The binder covered a surface made mostly of loops on its target, a MaoC family dehydratase from Nocardioides. That surface combined nonpolar side chains, exposed backbone and a few charged groups.

Target sequence: MRVFTTFEEVAEAAGTDLGTSDWVTIDQRRVNQFADATGDHQWIHVDLERAKQGPFGGTIAHGYLTLSLLPWLGSQVFTLRTPGAKLNYGLNKVRFPNPLLVGRRIRLHVHLAEVSDIPKGKQLVVRHTVEIEDEQKPACVAETVVLLLP

Starting binder, a 74-residue minibinder: GLSEEERREVAANVEEFRRAAERIMRRAPPGEREAELYKAMRAQVQKGKDVFEDAHMVFAAAELMMEITEELLQ

A model of the two together, with the target as the first chain:
């Protein structure tokens, strides 16, 4: 895990890989909990019997679930202990290249794409790739924007 | 939405499934047709996962294959 304590350390890491989380299994219980939280109970996510016979051979996770896991998985990769506030400002883009079958393992790869000066501090552009074990295409690719406001 | 090229790729993949599905309807015993159609669909969806750039193309193909299958089983 990378720990950043100064803005200089963050700036020096611009354009580098910050690392990868551990593998985690995405099980049906987590998908059902996400379905309950969001109201998205489409059969492809929650109906085991129908999905087993369906086009994917099993239930698939919501794309938004994989995006929603970034803070948890990201905490295994790096920590910002710089002075001042850290604002999760938003996202530049999000893509879901590959359906994620429930029961597969995923991990997060983190790339610090950009660090730039803004009037109130620093802006970070952080690229996230949610990898699926034994598959070439990721479940999610997302670019987040973090503001460091001293 | 799908680009023109993406639509052509999806259509080609789905057409392969359509041909396989029509063969199943001609050759498989009536009681086995549904299982054989879904087996063929899963195989074709996997081919799409292997070659399509994005999941939206895989989902588009799967949706069309589901429609074809439902029509054939009516």
């Amino acid at each position: 895990m990378r720990v950043f304590t100064t803005f200089e350390e963050v700036a020096e890491a611009a354009g580098t890989d910050l690392g990868t989380s551990d593998w985690v299994t995405i099980d049906q219980r987590r998908v059902n909990q996400f379905a309950d939280a969001t109201g998205d109970h489409q059969w492809i996510h929650v109906d085991l019997e129908r999905a087993k016979q369906g086009p994917f051979g099993g239930t698939i996770a919501h794309g938004y679930l994989t995006l929603s896991l970034l803070p948890w998985l990201g905490s295994q990769v790096f920590t910002l202990r710089t002075p001042g506030a850290k604002l999760n400002y938003g996202l530049n883009k999000v893509r879901f290249p590959n359906p994620l079958l429930v029961g597969r393992r995923i991990r997060l790869h983190v790339h610090l794409a950009e660090v730039s000066d803004i009037p109130k501090g620093k802006q970070l552009v952080v690229r996230h790739t949610v990898e699926i074990e034994d598959e070439q295409k990721p479940a999610c690719v997302a670019e987040t924007v973090v503001l460091l406001l001293p | 939405g799908l680009s023109e090229e993406e639509r052509r790729e999806v259509a080609a993949n789905v057409e392969e499934f359509r041909r396989a599905a029509e063969r199943i309807m001609r050759r498989a015993p009536p009681g086995e047709r549904e299982a054989e159609l879904y087996k063929a669909m899963r195989a074709q969806v996997q081919k799409g996962k292997d070659v399509f750039e994005d999941a939206h193309m895989v989902f588009a193909a799967a949706e069309l294959m589901m429609e074809i299958t439902e029509e054939l089983l009516q």

At the start, Tyr38, Met41, Arg42 and Val45 of the binder's second helix lay along the target stretch from Gln53 to Phe56. Lys49, the following loop and Ala55 met the target's Arg95 to Pro99, Glu135 and Lys137. The rest of the third helix reached target Trp43, Pro55, Phe56, Ile60 and Pro99.

All structures and binding outcomes here were computed by a model, and none was measured. Each design changed the binder of the baseline, the best design up to that point.

## Design 1

Changing Lys49 to Gly and Ala62 to Thr put the design far behind in the prediction. No reliable pose emerged, so the new contacts were unknown. Lys49 had hydrogen-bonded to target Asn98 and Pro99 and paired with Glu135, all beyond glycine's reach. Threonine may also have crowded target Pro55.

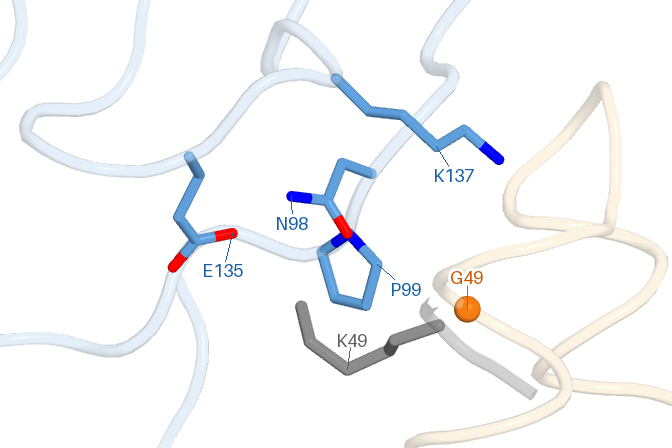
Lys49 to Gly beside target Asn98, Pro99, Glu135 and Lys137, with the old side chain gray, the new one orange and target residues blue. Dashes in these pictures mark polar contacts in a single prediction; the text goes by what most predictions agree on, which may be fewer bonds.

## Design 2

With Ala62 changed to Leu and Met66 to Leu, the design came out far behind in the prediction. Again the model could not place the binder with confidence. Both original residues had rested against target Pro55, with Met66 also reaching Trp43, and two branched leucines may not have fitted there.

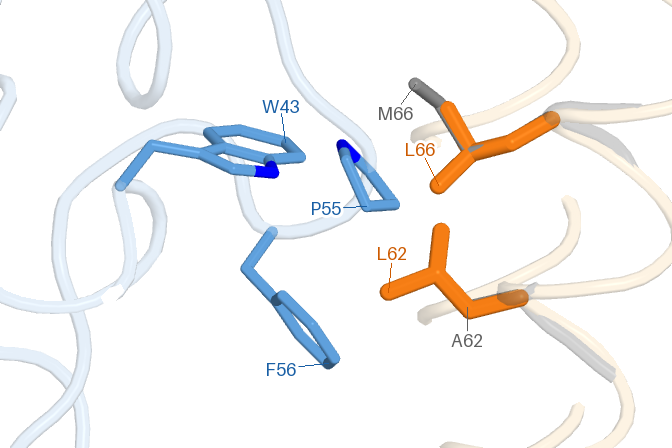
Met66 to Leu and Ala62 to Leu near target Trp43, Pro55 and Phe56, with the variant overlaid on the earlier pose.

## Design 3

Glu53 to Asp and Phe59 to Ile came out far ahead in the prediction. Loop residue 53 only grazed the target in either form. Phe59 had touched target Phe56, Ile60 and Pro99, whereas Ile59 kept only Ile60. Binder Met66 shifted from target Pro55 toward Arg50 and Gly54, and Glu70 gained a salt bridge to that arginine, although Asp54 lost its bridge to target Arg95. The smaller isoleucine perhaps let the third helix settle differently. Both changes entered the baseline.

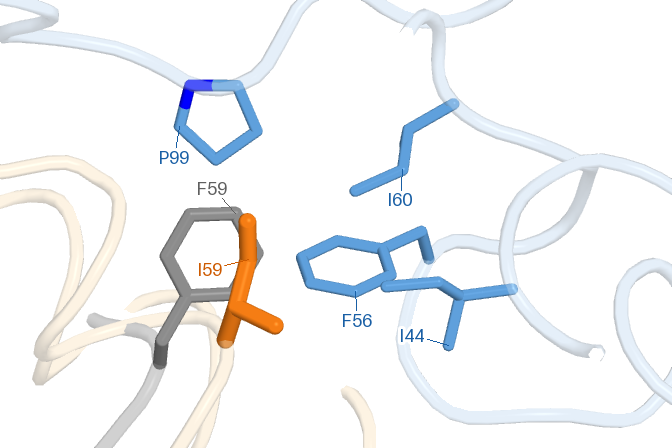
Phe59 to Ile among target Ile44, Phe56, Ile60 and Pro99.

## Design 4

Lys49 became Ser and Glu70 became Tyr, and the predicted result fell far behind the baseline. Ser49 kept the backbone hydrogen bond to target Lys137 and bonded to Asn98, but could not pair with Glu135. Tyr70 only brushed target Arg50. Removing two salt bridges together probably outweighed the new bond.

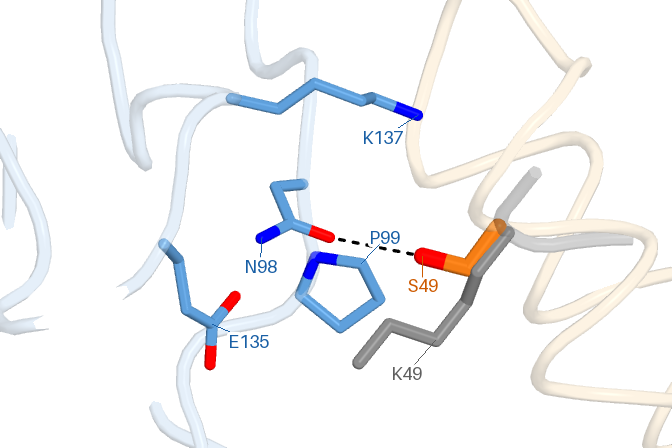
Lys49 to Ser near target Asn98, Pro99, Glu135 and Lys137.

## Design 5

The prediction placed Met41 to Gln with Met66 to Glu far behind. Gln41 still lay against target Pro55. Glu66 kept target Trp43 and formed a salt bridge with Arg50, but left Gly54. Polar groups were probably poor substitutes for methionine against these rings, since burying them costs favorable interactions with water.

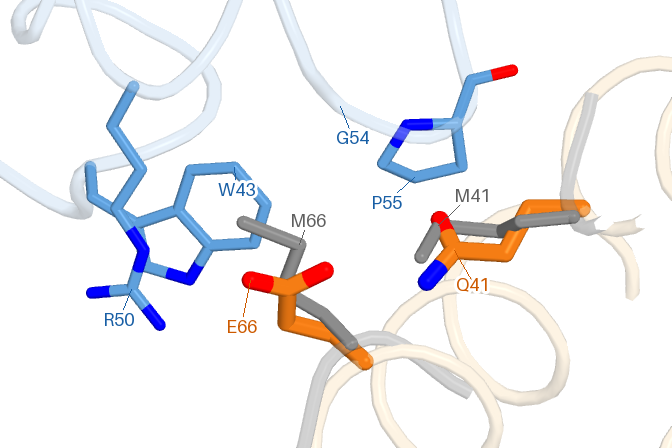
Met66 to Glu and Met41 to Gln beside target Trp43, Arg50, Gly54 and Pro55.

## Design 6

Ala62 to Gly, together with Thr69 to Val, came out ahead in the prediction. Alanine had pressed on target Pro55 and Phe56, while glycine hardly met Pro55. Position 69 had no lasting target contact either way. Binder Met41, Ile59 and Glu63 picked up target Gly54, Phe56 and Ile44, respectively, while Tyr38 left Gly54 and Met66 left Arg50. Removing a methyl group may have let neighbors approach more closely, though Val69 could also have contributed. This became the baseline.

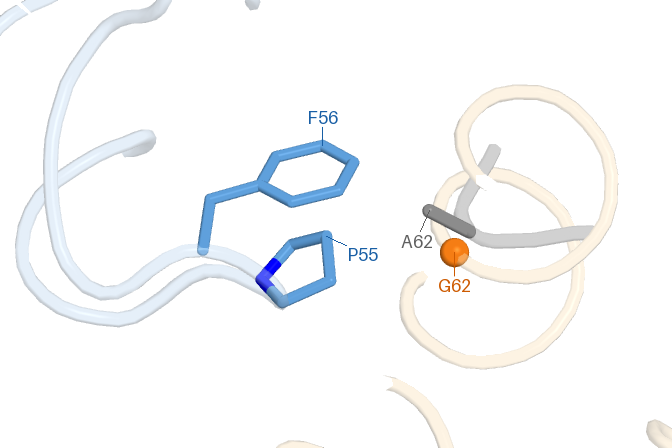
Ala62 to Gly next to target Pro55 and Phe56.

## Design 7

Changing Tyr38 to Arg and Ala55 to Pro left the design far behind in the prediction. Arg38 added hydrogen bonds to target Gln53. Proline at 55, lacking an amide hydrogen, lost alanine's backbone bonds with target Phe96 and Pro97 and its packing on Asn98 and Pro99. Binder Phe52 also lost its bond to target Lys137, suggesting a disturbed loop.

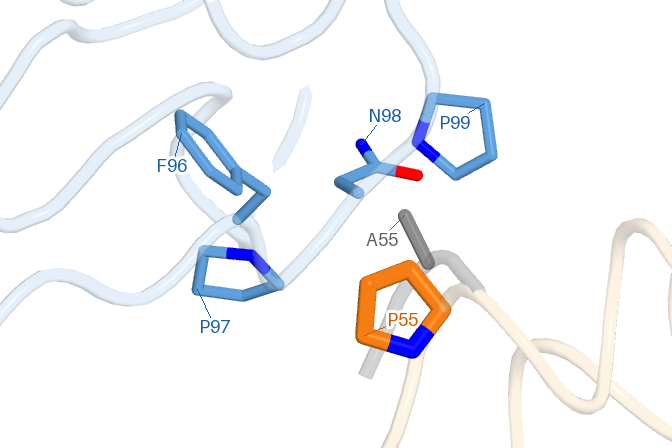
Ala55 to Pro against target Phe96, Pro97, Asn98 and Pro99.

## Design 8

Val58 to Pro and Ile59 to Leu came out far behind in the prediction. Pro58 kept target Pro99 and added Phe56, but Leu59 traded target Phe56 and Ile60 for Ile44. Further along, binder Glu63 and Met66 each lost a contact. Proline may have distorted the third helix, or leucine's different branching may have fitted poorly.

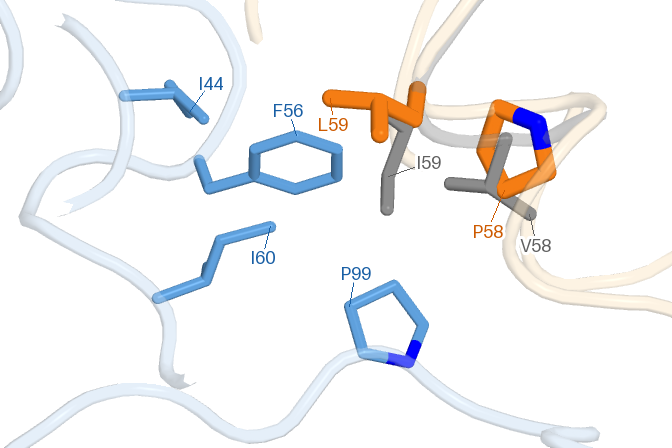
Ile59 to Leu and Val58 to Pro near target Ile44, Phe56, Ile60 and Pro99.

## Design 9

With Arg42 changed to Leu and Met66 to Ile, the predicted outcome dropped far behind. Leu42 could not replace arginine's hydrogen bond to the backbone of target Gln53, and it only skimmed Pro55. Ile66 lost methionine's packing on target Trp43, Gly54 and Pro55, and the binder's Glu70 salt bridge disappeared. Both branched replacements seemed to lack the necessary reach.

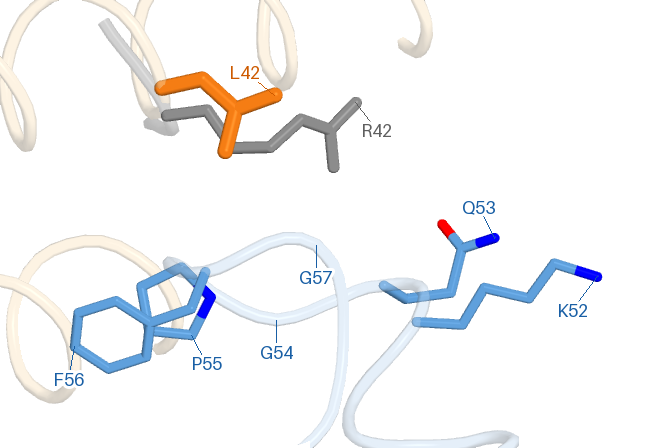
Arg42 to Leu along target Lys52 to Gly57.

## Design 10

Returning Gly62 to Ala while changing Met66 to Glu put the design far behind in the prediction. Ala62 regained target Pro55 and Phe56, but binder Glu63 lost target Ile44, consistent with the methyl group holding the helix away. Glu66 lay on target Trp43 and Pro55 without a salt bridge, a probably unfavorable setting for a charge.

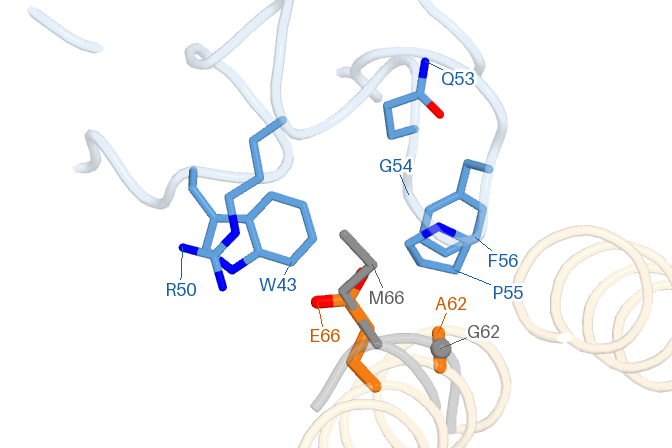
Met66 to Glu and Gly62 to Ala near target Trp43, Arg50 and Gln53 to Phe56.

## Design 11

Asn13 to Phe and Ile68 to Glu came out ahead in the prediction. Neither position, in the first and third helices respectively, made sustained contact with the target before or after. Binder Ala55 merely lost its packing on target Phe96, so the contacts did not explain the gain. An effect on the binder's own fold was possible. Both changes were carried into the baseline.

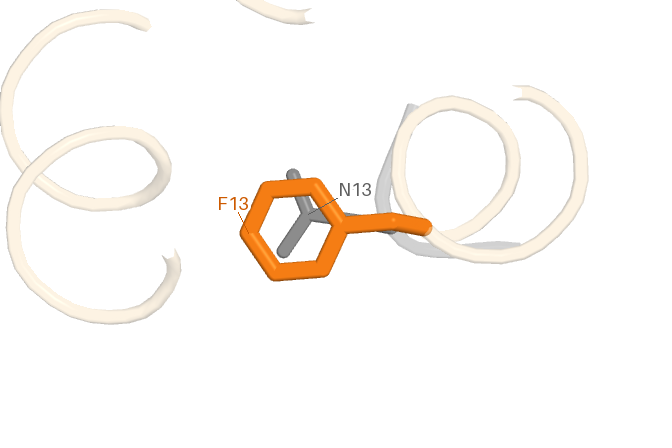
Asn13 to Phe, with no target residue near enough to draw.

## Design 12

The prediction put Arg42 to Gln with Glu70 to Lys far behind. Gln42 stayed on target Pro55, while its hydrogen bond moved from the backbone of Gln53 to that of Gly54. Lys70 replaced the salt bridge to target Arg50 with a like charge that hardly reached it, a plausible source of the loss.

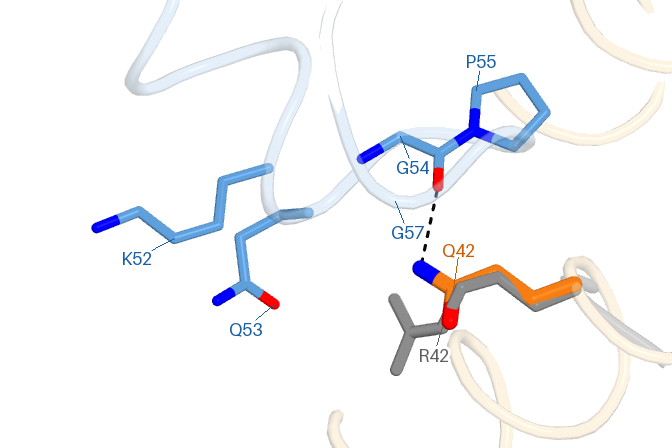
Arg42 to Gln near target Lys52, Gln53, Gly54, Pro55 and Gly57.

## Design 13

Phe52 became Arg and Met66 became Ala, and the design came out behind in the prediction. Arg52 preserved the bond to target Lys137, which used the binder's backbone. Ala66 kept target Trp43 but fell short of Gly54 and Pro55. Binder Asp53 gained a salt bridge to target Lys137 while Lys49 lost its own to Glu135, so the reduced packing may have tipped the balance.

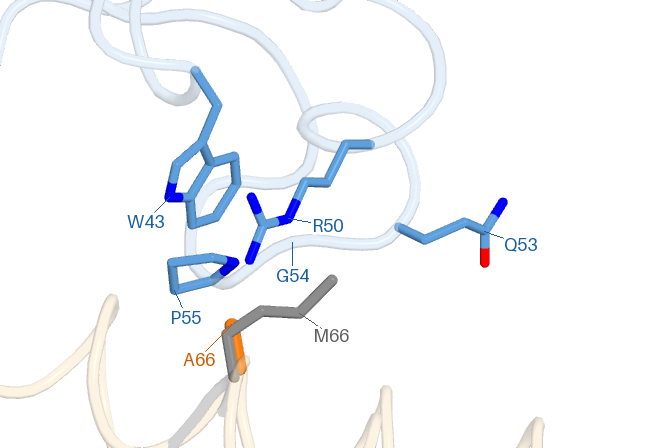
Met66 to Ala near target Trp43, Arg50, Gln53, Gly54 and Pro55.

## Design 14

Asp54 to Glu, paired with Glu70 to Tyr, finished far behind in the prediction. The baseline's Asp54 once again had a salt bridge to target Arg95, and Glu54 kept it while adding packing and a hydrogen bond to the backbone of Phe96. Tyr70, however, gave up the bridge to target Arg50, and binder Met66 left target Trp43 and Pro55. Glu70 appeared to help hold that end of the helix in place.

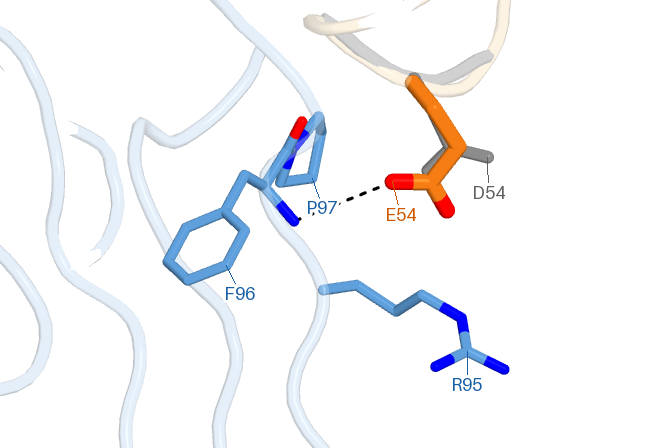
Asp54 to Glu beside target Arg95, Phe96 and Pro97.

## Design 15

Changing Met41 to Glu and Met66 to Ala sent the design far behind in the prediction. Both residues lost target Gly54, leaving Glu41 on Pro55 and Ala66 on Trp43. Design 13 had shared Ala66 and the same baseline yet lost less, suggesting that a charge beside the target's proline was less tolerable than Arg52 in the binder's loop.

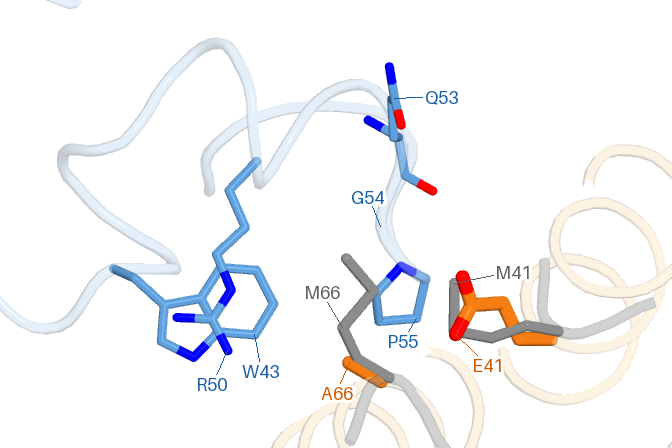
Met66 to Ala and Met41 to Glu near target Trp43, Arg50, Gln53, Gly54 and Pro55.

## Design 16

Arg42 to Lys and Ile59 to Arg came out behind in the prediction. Lys42 retained the charge but lost the hydrogen bond to target Gln53 and firm contact with Pro55. Arg59 left target Phe56, packed against Ile44 and Ile60, and hydrogen-bonded to Gln42 and His45. Those new bonds apparently did not make up for the losses.

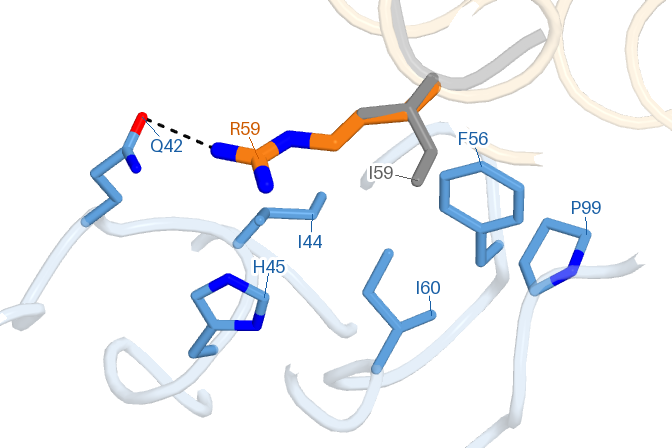
Ile59 to Arg among target Gln42, Ile44, His45, Phe56, Ile60 and Pro99.

## Design 17

Restoring two starting residues, Ile59 to Phe and Val69 to Thr, left the predicted result far behind. Phe59 kept target Phe56 and Ile60 and added Pro99, while Thr69, like valine, made no steady contact. Binder Glu63 lost target Ile44 and Met66 lost Pro55. Together with design 3, this suggested that the ring gained local contact at the expense of the helix's overall fit.

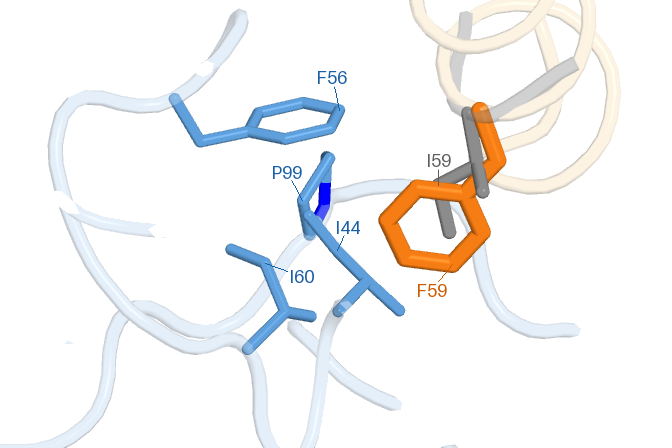
Ile59 to Phe among target Ile44, Phe56, Ile60 and Pro99.

## Design 18

With Asp53 changed to Gln and Val58 to Tyr, the design came out far behind in the prediction. Residue 53 remained at the fringe of the interface. Tyr58 kept target Pro99, added Phe56 and hydrogen-bonded to Asn98. Yet binder Glu63 and Met66 again lost target Ile44 and Pro55, as though the larger side chain had propped up the helix.

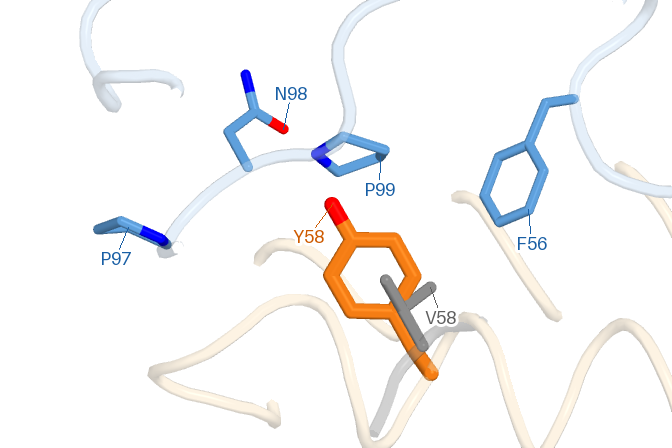
Val58 to Tyr near target Phe56, Pro97, Asn98 and Pro99.

## Design 19

Tyr38 to Leu and Ala55 to Gly came out behind in the prediction. Leu38 scarcely reached target Gln53, where tyrosine had rested. Gly55 preserved the backbone bonds with target Phe96 and Pro97 but had no methyl group to lay against Asn98 and Pro99. Binder Lys49 also lost its bridge to target Glu135. The retained backbone bonds may have made glycine less damaging than proline.

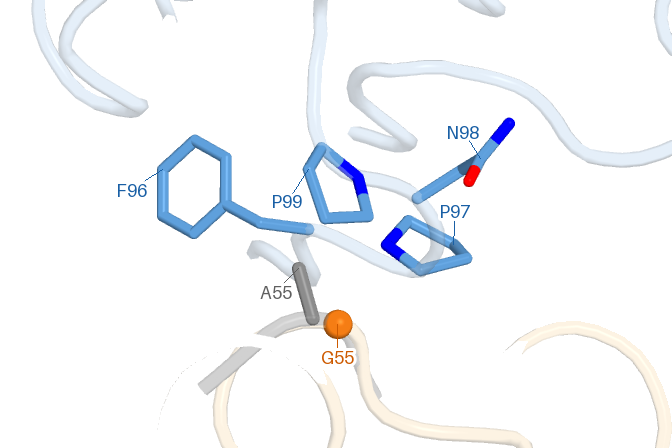
Ala55 to Gly against target Phe96, Pro97, Asn98 and Pro99.

## What the predictions favored

Design 11 was the best overall, far ahead of the start in the prediction and with a confidently modelled interface. It carried Asn13 to Phe, Glu53 to Asp, Phe59 to Ile, Ala62 to Gly, Ile68 to Glu and Thr69 to Val.

Final binder: GLSEEERREVAAFVEEFRRAAERIMRRAPPGEREAELYKAMRAQVQKGKDVFDDAHMVIAAGELMMEEVEELLQ

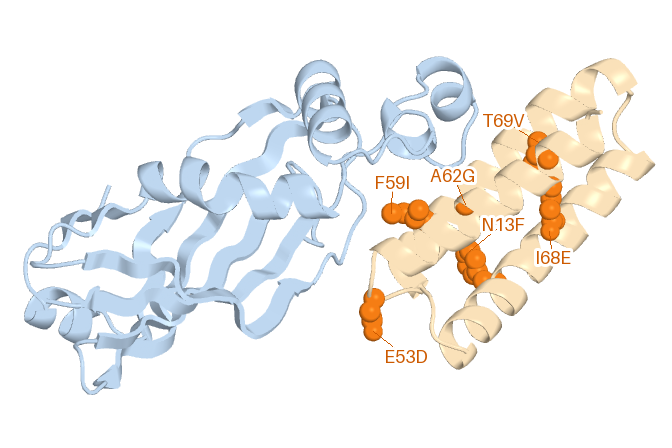
The final complex, with the target pale blue, the binder pale orange and side chains that differ from the start as orange spheres.

Because changes came in pairs, preferences at single positions remained inferences. Around target Gly54, Pro55 and Phe56, the predictions favored nonpolar cover from binder Met41, Val45 and Met66, the last also reaching target Trp43. They favored modest side chains along the third helix: Val58 on target Pro99, Ile59 on target Phe56 and Ile60, and glycine at 62, with Glu63 resting on target Ile44.

Around that center, the favored binder held target Gln53 with Tyr38 and Arg42, and used Ala55 for both backbone bonding and packing along target Phe96 to Pro99. Binder Lys49, Asp54 and Glu70 supplied opposite charges to target Glu135, Arg95 and Arg50, respectively, while the backbones of Lys49 and Phe52 bonded to target Lys137.

The predictions argued against proline at binder positions 55 or 58, aromatic bulk at 58 or 59, larger residues at 62, polar replacements at 41, any tested replacement of Arg42 or Met66, and loss of the charges at 49 and 70.